User: How can a nanobody grip a mostly helical surface where small greasy patches lie among acidic and basic side chains? The target is a RiboL-PSP-HEPN domain-containing protein from an unclassified Boseongicola.

Target sequence: MSKLAMLELCGWIEVSMDDCILRASIRVLKDEGNRRRLEEKVLRNYGFEYERHFKSMMIQVFGLWGFGKIFRSVDATIAARFSSELGRLKTKRNTLAHTYTPGVTEEYDAPSAALGSFAIVKSGLQAYDSAIRKHF

Starting nanobody: QVQLVESGGGLVQAGGSLRLSCAASGSTSNLQTMGWYRQAPGKQREVVATSFRGGSTAYADSVKGRFTISRDNDKNTVDLQMNNLKPEDTADYYCRALVQLSPRKKEFYWGQGTQVTVSS

Advisor: It has to cover those patches while giving nearby charges suitable partners. All structures here are predicted, and every verdict on binding is computed from them rather than measured. Each step makes swaps in the template, the best nanobody so far. Numbering is sequential along each chain, with no antibody scheme.

User: What comes of tryptophan in place of Ser56, histidine in place of Arg96 and glutamine in place of Glu107?

Advisor: Predicted affinity falls sharply, and no reliable complex emerges. In the template, Ser56 in CDR2 hydrogen-bonds to target Arg23, Arg96 in CDR3 forms a salt bridge with target Glu39, and Glu107 only grazes the surface. Disrupting either polar link could be responsible.

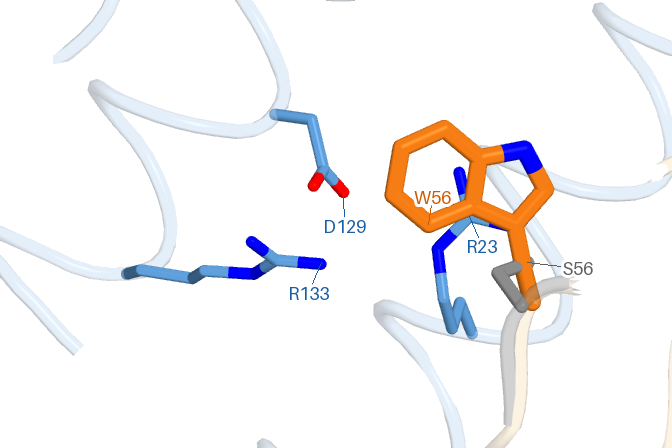
Tryptophan (orange) in place of Ser56 (gray), overlaid on the template pose near target Arg23 (blue). The close-ups each come from a single predicted structure, whose polar contacts are dashed; the discussion ignores those that don't recur across predictions.

User: And arginine in place of Phe52?

Advisor: This is predicted to weaken binding greatly. The CDR2 ring rests against target Asp19, Leu22 and Arg23. Arginine probably sacrifices that packing while bringing positive charge near target Arg23.

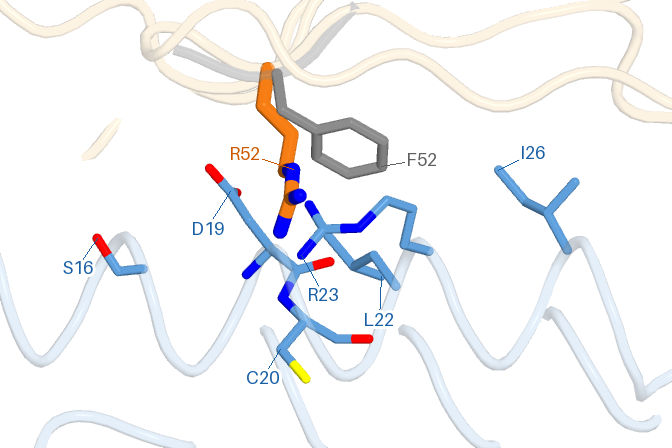
Arginine in place of Phe52, overlaid near target Asp19, Leu22 and Arg23.

User: What about asparagine in place of Gln32 and aspartate in place of Arg104?

Advisor: Predicted affinity rises, and this becomes the template. In CDR1, the shorter Asn32 still touches target Val15 but loses glutamine's hydrogen bond to target Asp18. In CDR3, position 104 lies against target Tyr46 with either charge. These contacts don't explain the gain.

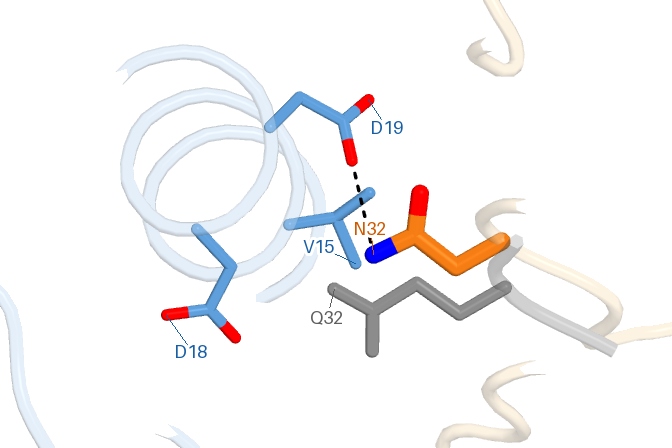
Asparagine in place of Gln32, near target Val15 and Asp18.

User: Valine in place of Arg53, asparagine in place of Ser56 and asparagine in place of Lys106?

Advisor: That is expected to be a much weaker binder, with no dependable placement. Lys106 in CDR3 pairs with target Asp18, hydrogen-bonds to the target backbone at Val42 and Asn45, and leans on target Leu43. Short, neutral asparagine is unlikely to do all that, though the other swaps may contribute.

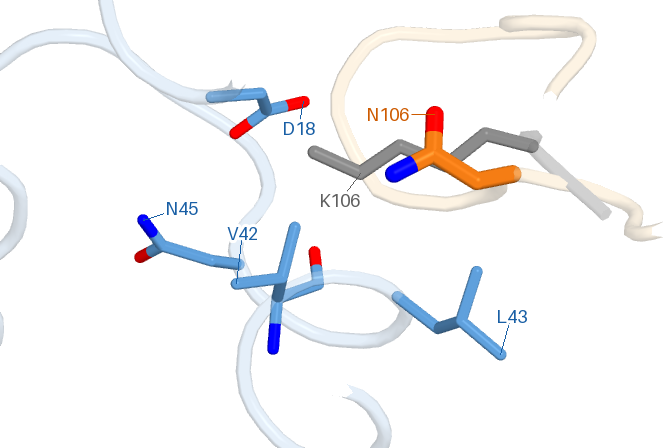
Asparagine in place of Lys106, overlaid near target Asp18, Val42 and Asn45.

User: How do phenylalanine in place of Pro103 and glycine in place of Lys106 fare?

Advisor: Together they are predicted to weaken binding severely. Pro103 only brushes target Glu14, but glycine deletes the well-connected lysine side chain. Losing proline and adding glycine might also loosen CDR3.

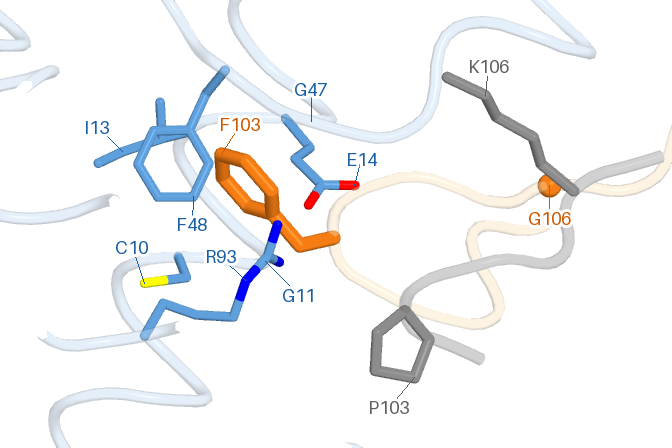
Phenylalanine in place of Pro103 and glycine in place of Lys106, overlaid near target Glu14 and Phe48.

User: What follows from valine in place of Phe52, threonine in place of Ala58 and serine in place of Pro103?

Advisor: Predicted affinity falls steeply. Valine probably cannot cover the area the ring does, and threonine may crowd target Ile26, which Ala58 touches. Without a trustworthy complex, the blame stays unassigned.

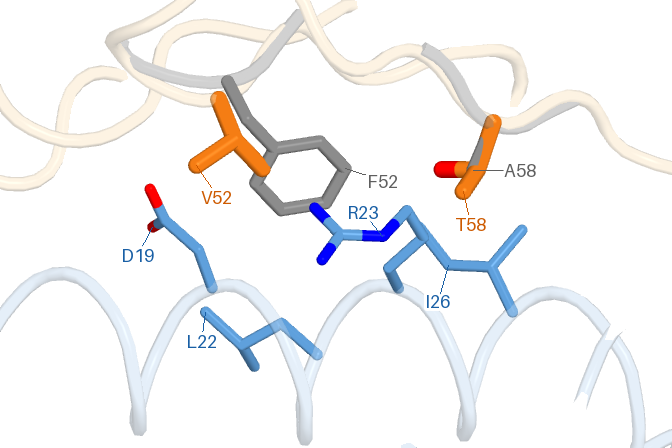
Valine in place of Phe52 and threonine in place of Ala58, overlaid near target Leu22 and Ile26.

User: Aspartate in place of Gly54?

Advisor: This swap is predicted to strengthen binding and joins the template. The CDR2 glycine has no steady contact, whereas aspartate just reaches target Arg23. Charge attraction may help, though the contact is marginal.

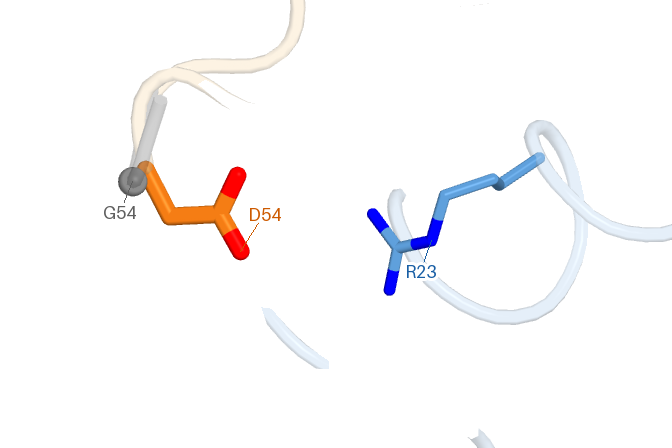
Aspartate in place of Gly54, near target Arg23.

User: And serine in place of Arg53 with tyrosine in place of Phe108?

Advisor: Predicted affinity holds about level, so the template stays. Position 53 trades packing against target Val15 for hydrogen bonds to target Asp19. In CDR3, Tyr108 keeps the ring's contacts with target Glu39 and Leu43 and bonds to that glutamate's backbone. Elsewhere, binder Arg45 gains a backbone hydrogen bond to target Arg36, while binder Thr50 leaves target Ile26. Gains and losses may cancel.

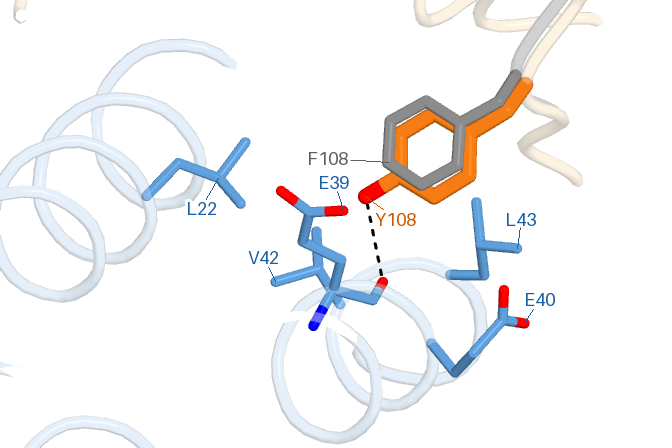
Tyrosine in place of Phe108, near target Glu39 and Leu43.

User: What about isoleucine in place of Thr50 and tyrosine in place of Phe52?

Advisor: The result is expected to be a far weaker binder. Thr50 meets target Ile26, beside the patch under binder Phe52. Both replacements are bigger, so crowding is plausible, but no convincing complex shows it.

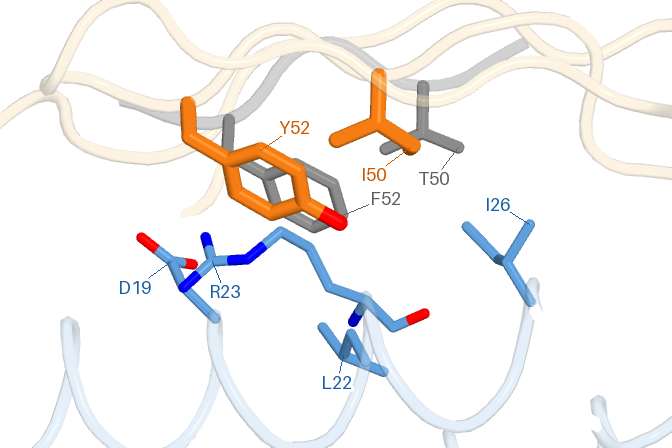
Isoleucine in place of Thr50 and tyrosine in place of Phe52, near target Leu22 and Ile26.

User: Serine in place of Thr33, isoleucine in place of Asp54 and leucine in place of Lys106?

Advisor: Predicted affinity falls a long way. Leucine is greasy like lysine's stem but cannot supply its salt bridge or hydrogen bonds. The step also removes Asp54's charge and may disturb Thr33's hydrogen bond to target Asp19, so the cause is uncertain.

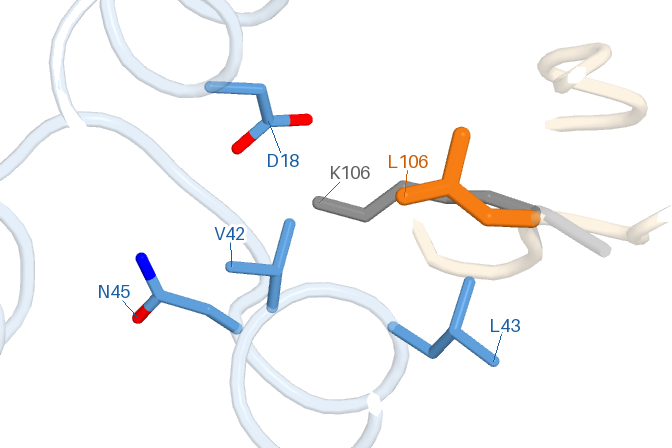
Leucine in place of Lys106, overlaid near target Asp18 and Leu43.

User: What does tyrosine in place of Phe108 do alone?

Advisor: It is predicted to weaken binding greatly. The ring keeps target Leu43 but loses target Glu39. Binder Val47 leaves target Ile26, and binder Lys106 loses its bond to target Asn45. New salt bridges form, but binder Asp104 nears the like-charged target Glu14. The interface seems to shift, which Ser53 apparently offsets in the paired swap.

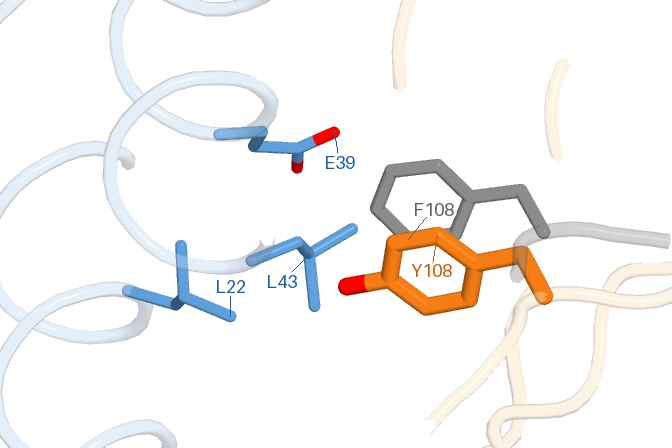
Tyrosine in place of Phe108, near target Leu22, Glu39 and Leu43.

User: Tyrosine in place of Asn32 and asparagine in place of Arg96?

Advisor: A much weaker binder is expected, with no settled pose. Asparagine cannot keep the salt bridge to target Glu39, and tyrosine may be too bulky beside target Val15.

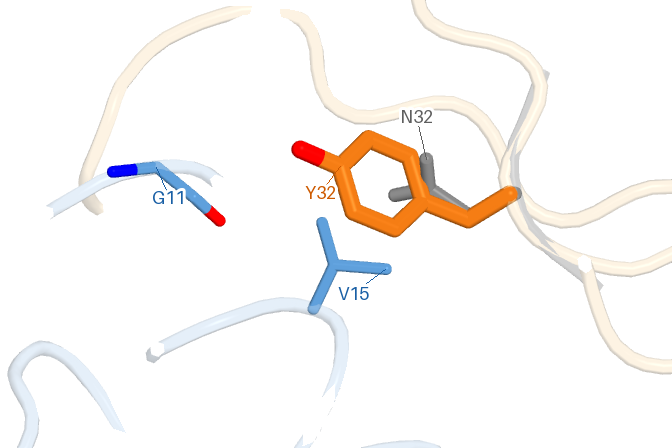
Tyrosine in place of Asn32, overlaid near target Gly11 and Val15.

User: How about valine in place of Asn32?

Advisor: Predicted affinity falls. Either residue touches target Val15, so the contacts give no clear reason; a greasier side chain is evidently not enough.

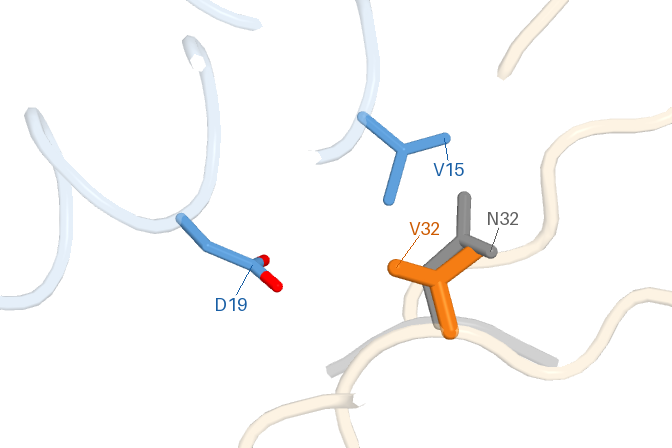
Valine in place of Asn32, near target Val15 and Asp19.

User: And serine in place of Thr33, serine in place of Arg53 and tyrosine in place of Phe108?

Advisor: This combination is predicted to strengthen binding and becomes the template. Ser53 again exchanges target Val15 for hydrogen bonds to target Asp19, and Tyr108 adds its bond to the backbone of target Glu39. Ser33, in CDR1, gives up threonine's bond to that same aspartate. Since the other two swaps together are neutral, Ser33 tips the balance in this setting, perhaps by letting its neighbours settle.

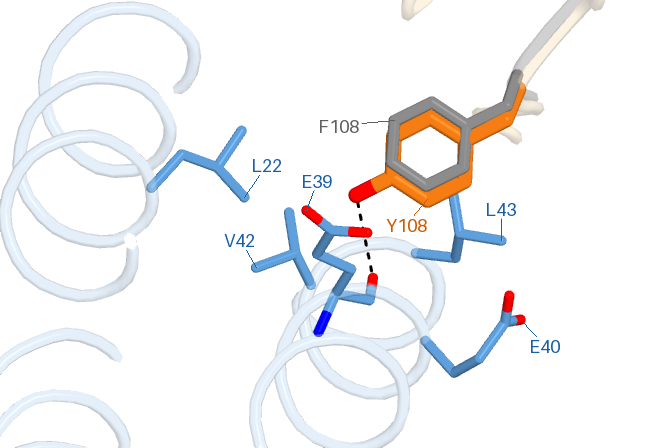
Tyrosine in place of Phe108, near target Glu39, Val42 and Leu43.

User: Leucine in place of Phe52, serine in place of Arg96 and phenylalanine in place of Leu98?

Advisor: Predicted affinity falls heavily, leaving no credible complex. The CDR2 ring and the partner for target Glu39 disappear together, and either loss could suffice. Leu98 only skims the target, and the effect of enlarging it is unclear.

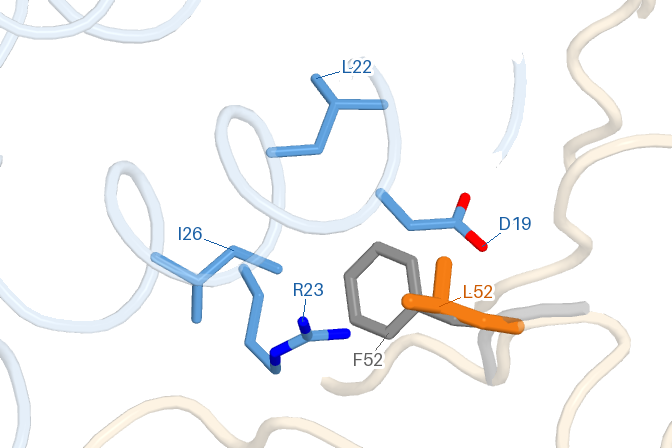
Leucine in place of Phe52, overlaid near target Asp19, Leu22 and Arg23.

User: Glycine in place of Arg96?

Advisor: That alone is predicted to weaken binding severely. Losing the salt bridge to target Glu39 is the likely reason, consistent with the steps that put histidine, asparagine or serine here.

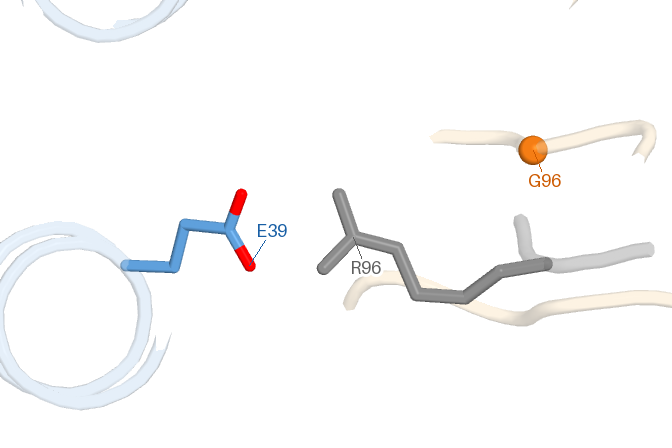
Glycine in place of Arg96, near target Glu39.

User: What about tyrosine in place of Asn32 by itself?

Advisor: It is expected to be a far weaker binder. Contact with target Val15 survives, but binder Lys106 and Tyr108 lose their hydrogen bonds to the target backbone. The large CDR1 ring may tilt the nanobody and unseat CDR3.

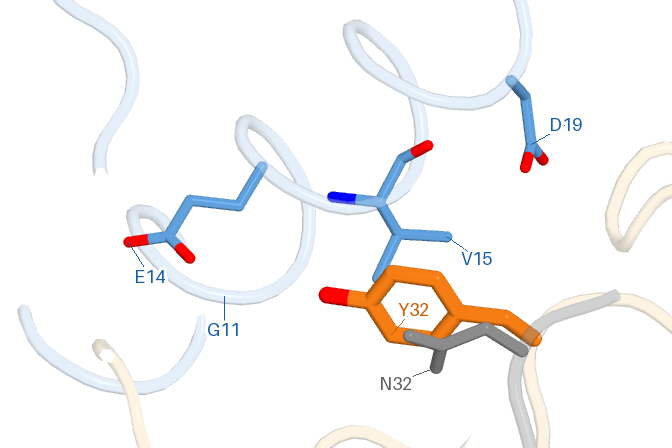
Tyrosine in place of Asn32, near target Glu14 and Val15.

User: Which design comes out best, and what does this target want?

Advisor: The best carries Asn32, Ser33, Ser53, Asp54, Asp104 and Tyr108, and is expected to be a far stronger binder than the starting nanobody.

Final sequence: QVQLVESGGGLVQAGGSLRLSCAASGSTSNLNSMGWYRQAPGKQREVVATSFSDGSTAYADSVKGRFTISRDNDKNTVDLQMNNLKPEDTADYYCRALVQLSPDKKEYYWGQGTQVTVSS

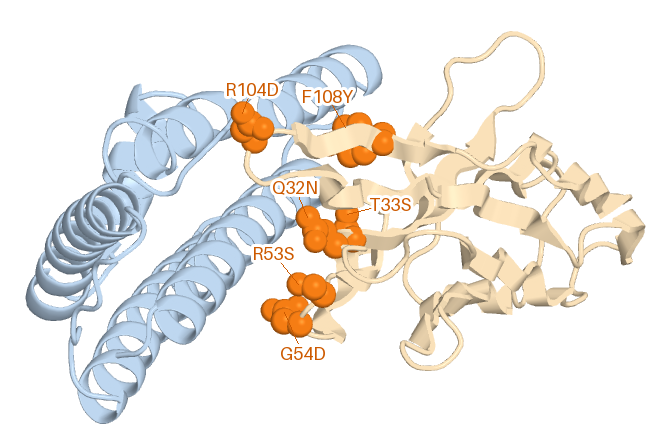
The final complex, with the target pale blue, the binder pale orange and the changed side chains as orange spheres.

The predictions favor phenylalanine at binder position 52, over target Leu22 and its neighbours, and long, positive side chains at 96 and 106, facing target Glu39 and Asp18 respectively. Single swaps support Phe52 and Arg96, whereas the case for Lys106 rests on its contacts and on combined swaps.

Around these anchors they favor small polar residues: asparagine at 32, aspartate at 54, and serines at 33 and 53 together with tyrosine at 108. They argue against valine or tyrosine at 32, tyrosine at 108 without Ser53, replacing the ring at 52, and stripping the charge from 96 or 106.